The target is a bacterial addiction module toxin of the HicA family.

Target sequence: MPRLPVINHKKLEKVLKNLGFEEIRQKGSHAFFKRFSDGKTTVVPKHNGDLGKGLLRKILNEIDLSIGELEKRLRK

Starting nanobody, numbered sequentially along the chain rather than by an antibody scheme: QVQLQESGGGLVQAGGSLRLSCAASGNISSFSWVGWYRQAPGKEREFVAGIKRNGILFYADSVKGRFTISRDNAKNTVYLQMNSLKPEDTAVYYCAVLERLYGRTRSVAYYWGQGTQVTVSS

Structure prediction before any mutation:
Amino acid sequence: MPRLPVINHKKLEKVLKNLGFEEIRQKGSHAFFKRFSDGKTTVVPKHNGDLGKGLLRKILNEIDLSIGELEKRLRK
Amino acid sequence: QVQLQESGGGLVQAGGSLRLSCAASGNISSFSWVGWYRQAPGKEREFVAGIKRNGILFYADSVKGRFTISRDNAKNTVYLQMNSLKPEDTAVYYCAVLERLYGRTRSVAYYWGQGTQVTVSS
């Protein structure tokens, strides 16, 4: 069973973009993403350091991405 | 302002093919997203196919293997090749683009065409 990886916003943003998400605006340090194939949205804070595990899990749930699929996408 | 003009729609029998074109009044290669959408009477507009600036393609499950999106940057045109058409493909087809506004906090603008009718008879 895969563990939740420890990643920063740059790695998560690369995964989002490869899944079809586009950054549509930024408010302060928060970047808003939308996938125009299905309309799903999520928000990624661009703070230095790794994303909090609770926040990362929330983002994965919002975009219907499993931990296993995230791990596969991170290896690309 | 980006202007989009769809063409290539029409009446076709089931099993037939059509190629839709979307001509843009800008540099289509610079748009971060170009997509085709369709709306049948009484239904919500739905995604059909899209292409990101980096070349990644996306298709709705209902059209995979039958439809192909492509672009010709020299002609500033995006195409949707539609093969093996079914009556369920009957709809007004729209192209849409996402333009990134440079020099801003990553803001974007959306543009839609007027649509072209595709009717597939059984």

Every structure and binding outcome here is computed, and none is measured.

Step 1 makes K52→N in CDR2 and A109→P in CDR3 of the starting nanobody, which serves as the reference until a variant outranks it. K52 lies against target G20, hydrogen-bonds to the F21 backbone and forms a salt bridge with E22, while A109 has no steady contact. The variant is predicted to be a far worse binder than the reference. It has no reliable binding pose, so the effects of the two mutations cannot be separated.

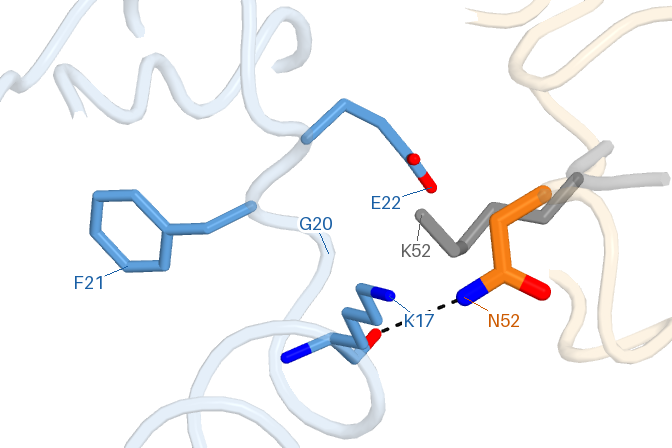
K52→N near target K17, G20, F21 and E22, with the old side chain in gray, the new one in orange and target residues in blue. Throughout, dashed lines are the polar contacts of just the one model drawn; some don't hold up in repeat predictions, and the text doesn't count them.

Step 2 pairs K52→N with R53→S and Y110→L. Beside K52 in CDR2, R53 has no steady contact, and Y110 in CDR3 rests on target F36. The substitutions enhance predicted affinity, and this variant becomes the reference. N52 hydrogen-bonds to the backbone of target K17. S53 bonds to target K17 and E22, and reaches E22 through its own backbone too. L110 still meets F36, though binder S32 loses its bond to E22. Short polar side chains may let CDR2 sit closer, and removing two positive charges near K17 may help.

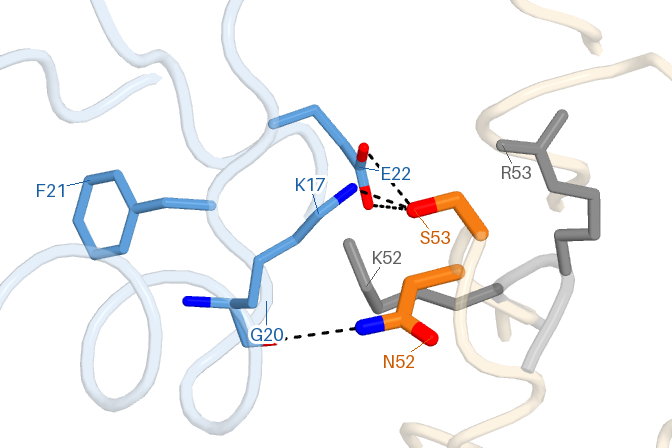
K52→N and R53→S with target K17, G20, F21 and E22.

Step 3 makes F58→N in CDR2 and T105→S in CDR3. F58 covers target N18, L19 and G20, and T105 grazes R25 and Q26. Predicted affinity comes out ahead of the reference, and both mutations are carried forward. N58 now meets target S37, while S105 brushes Q26 and K27. Binder S32, F47 and N52 gain contact with target E22, F36 and G20, respectively, although Y37 and R100 lose their bonds to the target backbone. Removing the bulky ring may let the nanobody settle differently, but neither mutation is tested alone.

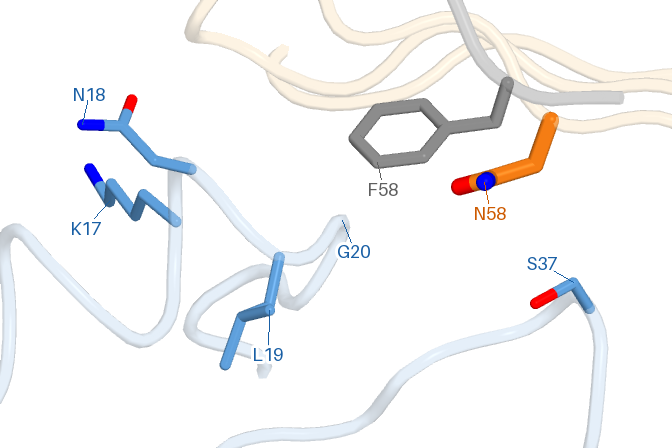
F58→N with target K17, N18, L19, G20 and S37.

Step 4 makes S32→N in CDR1 and G103→P in CDR3. S32 sits against target E22, and G103 has no steady contact. The pair is predicted to make the nanobody bind much worse. N32 only skims E22, and P103 stays off the target. Binder R100 regains its bond to the target E23 backbone, while V108 loses its backbone pairing with target I24. Proline permits far fewer backbone shapes than glycine, so it may distort CDR3.

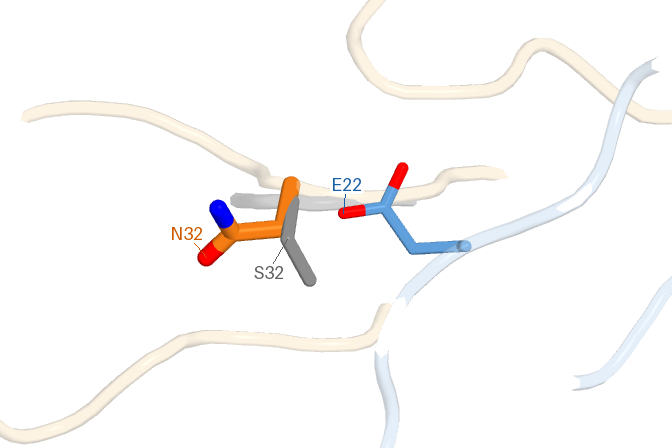
S32→N beside target E22.

Step 5 makes L98→F and R106→K, both in CDR3. L98 touches target I24 and F36. R106 forms a salt bridge with target E23 and bonds to Q26, including backbone to backbone, though it also lies near the like-charged K46. With these mutations, modelled binding comes out weaker than for the reference. F98 keeps only F36, and K106 merely brushes Q26. Lysine retains the charge but has fewer hydrogen-bond donors than arginine, which may explain the lost polar contacts.

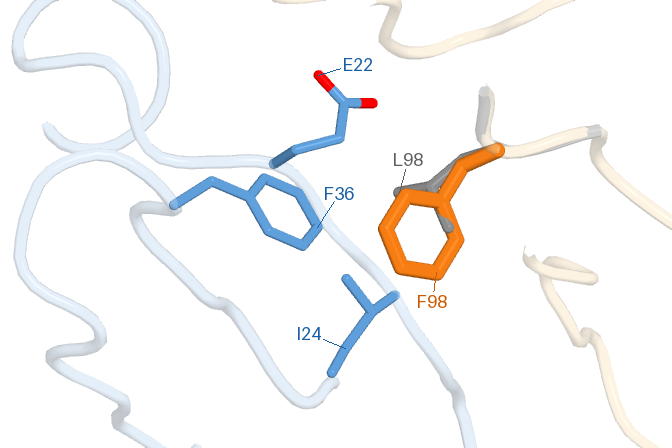
L98→F with target E22, I24 and F36.

Step 6 combines W33→T, S53→R, N54→D and G103→P. W33 in CDR1 spans target E22 and F36, and S53 bonds to K17 and E22. N54 leans on target K17 and bonds to N18, while G103 makes no steady contact. The set is predicted to strongly disfavor complex formation, and no dependable pose emerges. Threonine cannot cover the area of a tryptophan, and arginine may crowd the serine's site, but four mutations leave the cause open.

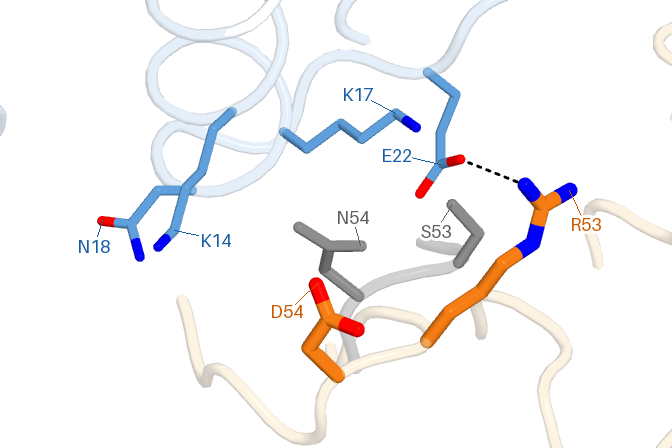
S53→R and N54→D with target K14, K17, N18 and E22.

Step 7 makes W33→F, N52→K and I56→G. W33 contacts target E22 and F36. In CDR2, N52 bonds to the backbone of target K17 and F21 and touches G20, and I56 lies over N18 and G20. In the prediction, this variant looks like a much poorer binder than the reference. Its placement on the target is uncertain. Lysine cannot reproduce the compact amide of N52, and the other two mutations remove packing surface, so all three may contribute.

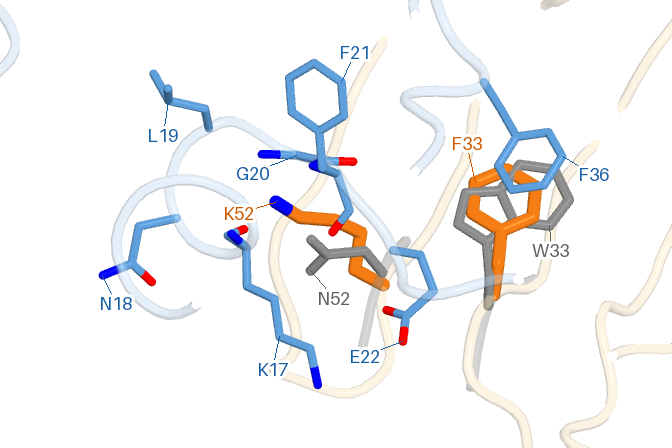
N52→K and W33→F, with the variant laid onto the reference pose, near target K17 through E22 and F36.

Step 8 makes just W33→I and S53→R, replacing the ring that lies on target E22 and F36 and the serine that bonds to K17 and E22. The substitutions sharply reduce predicted affinity. No trustworthy pose is found. Isoleucine is hydrophobic but lacks a broad flat face, and arginine would bring positive charge near target K17. Either could be responsible.

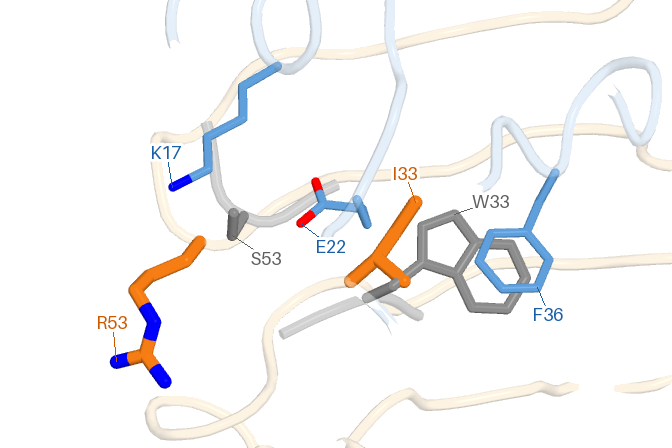
S53→R and W33→I with target K17, E22 and F36.

Step 9 makes S32→L, W33→T and S53→R. All three original residues contact target E22, with W33 also reaching F36 and S53 also bonding to K17. Computed affinity falls far behind that of the reference. The model cannot settle on a binding position, plausibly because so much of the surface around E22 changes at once.

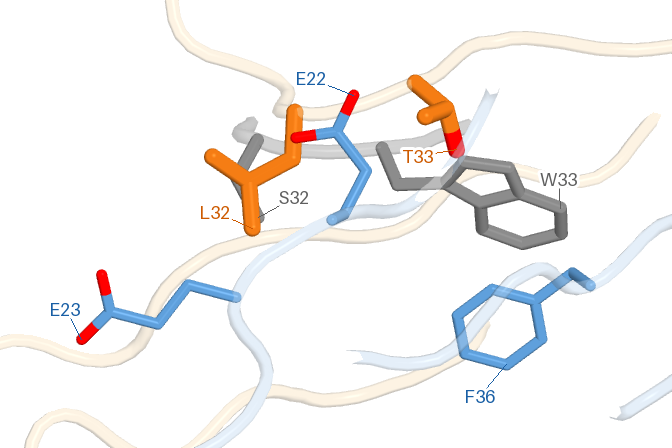
W33→T and S32→L with target E22, E23 and F36.

Step 10 makes S32→N, N58→S, V108→G and A109→P. S32 touches target E22, and N58 touches S37. V108 rests on target I24 and pairs with its backbone, while A109 has no steady contact. Together the mutations are predicted to make the nanobody bind better, and all four enter the reference. N32 stays against E22, but S58 and G108 only graze S37 and I24. Binder S107 now bonds to the target E23 backbone and lies against I24. The glycine-proline pair may reshape CDR3 to bring S107 in. S32→N and A109→P each appeared in an earlier losing variant, so their effects need to be read in context.

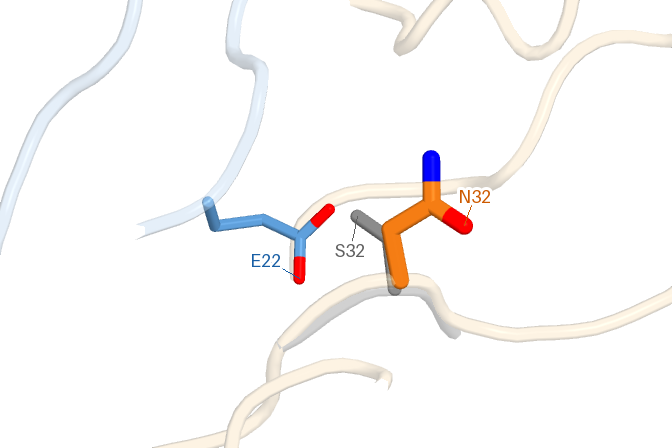
S32→N next to target E22.

Step 11 combines N52→V, I56→T, L98→T and S107→D. N52 bonds to the target backbone at K17 and F21, and I56 covers N18 and G20. L98 and S107 both touch target I24, with S107 also bonding to the E23 backbone. With these mutations, predicted binding is far weaker than for the reference. No credible pose remains. Valine has no side-chain hydrogen bonds, the threonines offer less hydrophobic surface, and aspartate may be repelled by target E23.

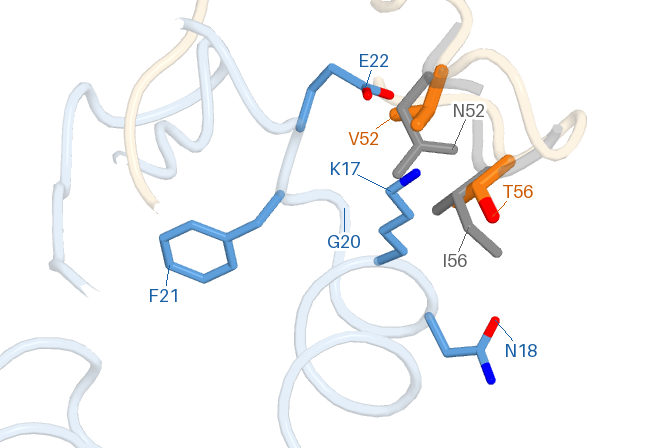
N52→V and I56→T, with the variant laid onto the reference pose, near target K17, N18, G20, F21 and E22.

Step 12 makes L57→I in CDR2 and S107→G in CDR3. L57 has no steady contact, whereas S107 meets target I24 and the E23 backbone. The pair likely leaves complex formation about unchanged in the model, and the reference stands. I57 also stays clear of the target, and G107 only brushes I24 and R25. The serine's hydrogen bond disappears at no evident cost, which suggests it is dispensable.

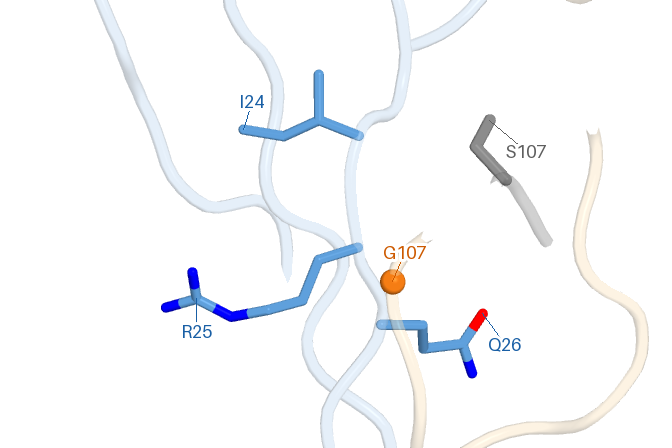
S107→G, with the reference laid onto the new pose, near target I24, R25 and Q26.

Step 13 makes W33→F, N52→K and S53→R. W33 rests on target E22 and F36, while N52 and S53 bond to K17, F21 and E22 between them. The variant looks like a far worse binder than the reference in the prediction. It yields no convincing pose. The starting nanobody does dock with K52 and R53, so these long residues may conflict with the mutations adopted since, or the smaller ring at 33 may be at fault.

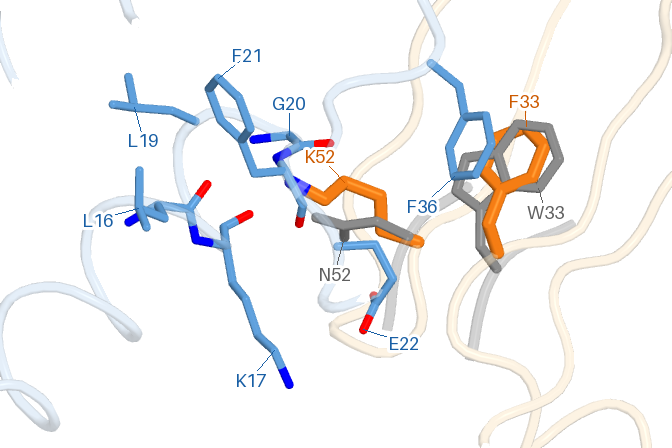
N52→K and W33→F, with the variant laid onto the reference pose, near target K17, G20, F21, E22 and F36.

Step 14 makes R100→P, S105→T and S107→G, all in CDR3. R100 now has no steady contact, S105 skims target E23, and S107 meets E23 and I24. The substitutions lower predicted affinity. P100 stays off the target, T105 grazes Q26, G107 lightly touches I24 through Q26, and binder L101 gains contact with E23. Since S107→G was tolerated in step 12, suspicion falls on the other two, particularly a proline that could constrain the loop.

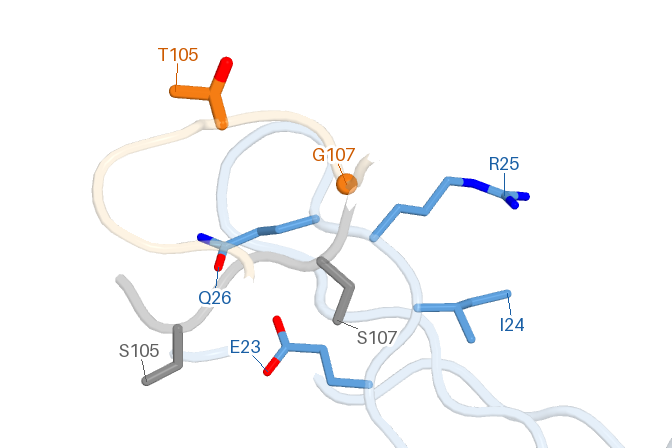
S107→G and S105→T with target E23, I24, R25 and Q26.

Step 15 combines N32→T, N52→I, S53→R and L98→M. N32 touches target E22 and L98 touches I24, while N52 and S53 supply hydrogen bonds to K17, F21 and E22. Predicted affinity comes out far behind the reference. The complex has no well-defined pose. A likely contributor is the loss of both short polar side chains at 52 and 53, with isoleucine unable to replace the amide's bonds.

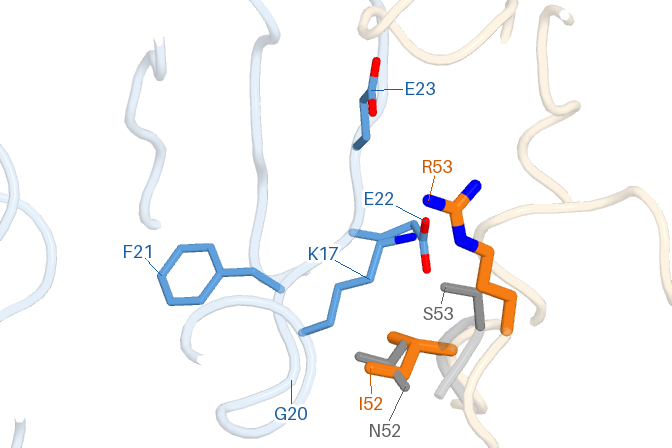
N52→I and S53→R, with the variant laid onto the reference pose, near target K17 and G20 through E23.

Step 16 makes W33→V, S53→W, S58→T and L110→M. W33 spans target E22 and F36, and S53 bonds to K17 and E22. S58 and L110 only graze target S37 and F36, respectively. The set is expected to make the nanobody bind much worse. Again the pose is unresolved. The mutations at 58 and 110 are mild, so shrinking position 33 and enlarging position 53 are the likelier causes.

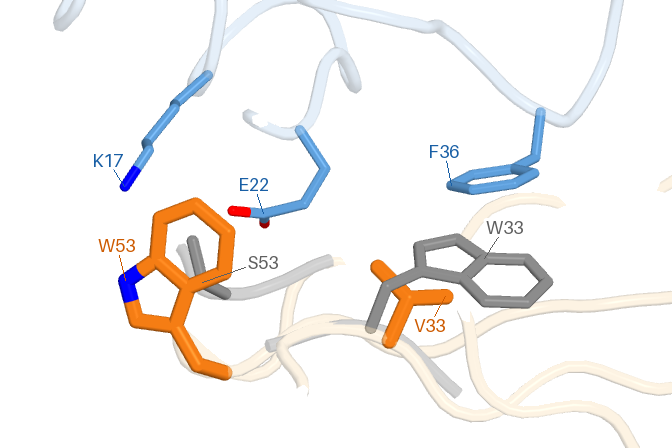
S53→W and W33→V, with the variant laid onto the reference pose, near target K17, E22 and F36.

Step 17 makes N32→M, S105→N and L110→S. N32 lies against target E22, while S105 and L110 lightly touch E23 and F36, respectively. With these mutations, computed binding comes out far weaker than for the reference. The nanobody shifts on the target. M32 still meets E22, N105 bonds to R25, and S110 loses contact. Binder S107 leaves target E23 and I24 for a backbone bond to K34. The new hydrogen bonds apparently fail to compensate for the displacement, whose cause is unclear.

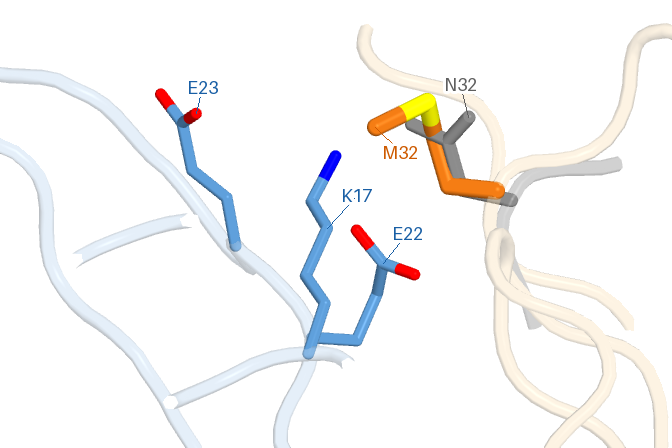
N32→M with target K17, E22 and E23.

Step 18 combines N52→S, S53→G, S105→K and S107→I. N52 and S53 bond to target K17, F21 and E22, S105 skims E23, and S107 meets E23 and I24. The set is predicted to heavily disfavor complex formation. The pose moves, leaving S52, G53 and K105 without steady contacts and I107 brushing target F36 and G39. Binder N32, N54 and I56 also lose their packing against target E22, K17 and N18. Small size alone seems insufficient at 52 and 53, where the reach of the polar groups probably matters too.

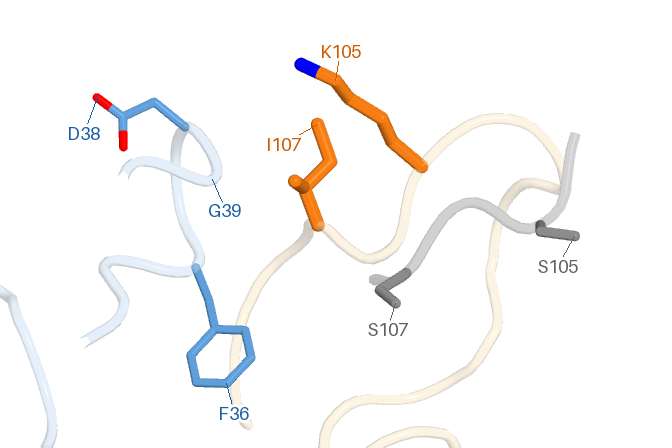
S107→I and S105→K, with the reference laid onto the new pose, near target F36, D38 and G39.

Step 19 makes L57→I and R100→P, at two positions with no steady target contact. The variant looks like a worse binder than the reference in the model. Neither new residue engages the target, and binder L101 again moves against E23. Direct contacts do not explain the decline. L57→I was tolerated in step 12 and R100→P also appears in step 14, which points to the proline, perhaps through loop shape or the loss of positive charge near target E22 and E23.

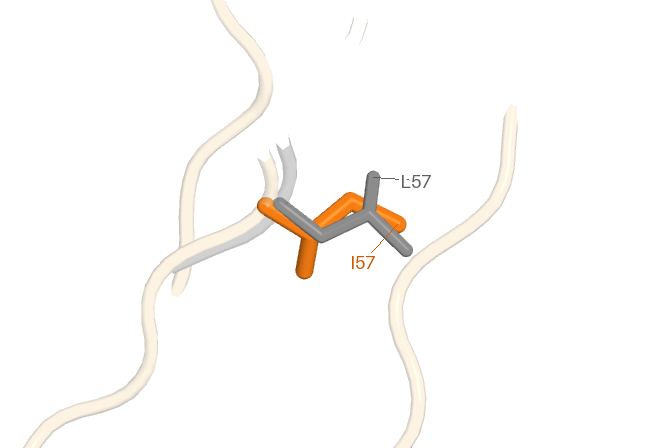
L57→I, with no target residue close enough to be drawn.

The best design overall comes from step 10. It carries S32→N, K52→N, R53→S, F58→S, T105→S, V108→G, A109→P and Y110→L, and is predicted to bind far better than the starting nanobody, with a confidently modelled interface.

Final sequence: QVQLQESGGGLVQAGGSLRLSCAASGNISSFNWVGWYRQAPGKEREFVAGINSNGILSYADSVKGRFTISRDNAKNTVYLQMNSLKPEDTAVYYCAVLERLYGRSRSGPLYWGQGTQVTVSS

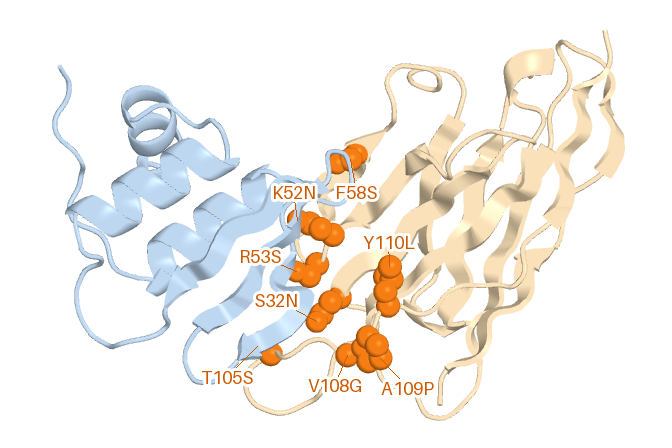
The whole final complex, with the target in pale blue, the binder in pale orange and side chains that differ from the start as orange spheres.

The predictions favor a binder whose CDR2 fits closely against the target from helix residues K17 and N18, through the G20–F21 loop, to strand residue E22. Short, neutral hydrogen-bonding side chains suit this surface: N52 for the backbone of K17 and F21, S53 for K17 and E22, and N54 for N18. Binder I56 adds hydrophobic cover over N18 and G20, and a small polar residue serves at 58.

Next to this patch, the favored design uses aromatic rings, with W33 across target E22 and F36 and framework F47 against F36 and S37. Binder N32 also lies against E22. In CDR3, L98 and S107 meet target I24, although glycine is tolerated at 107.

The predictions argue against bulky, positively charged or purely hydrophobic residues at 52 and 53, against trimming that pair further, and against shrinking W33. These lessons come from combined mutations, and W33 never changes without 52 or 53. Proline depends on position: it belongs to the best design at 109, but appears only in losing variants at 100 and 103.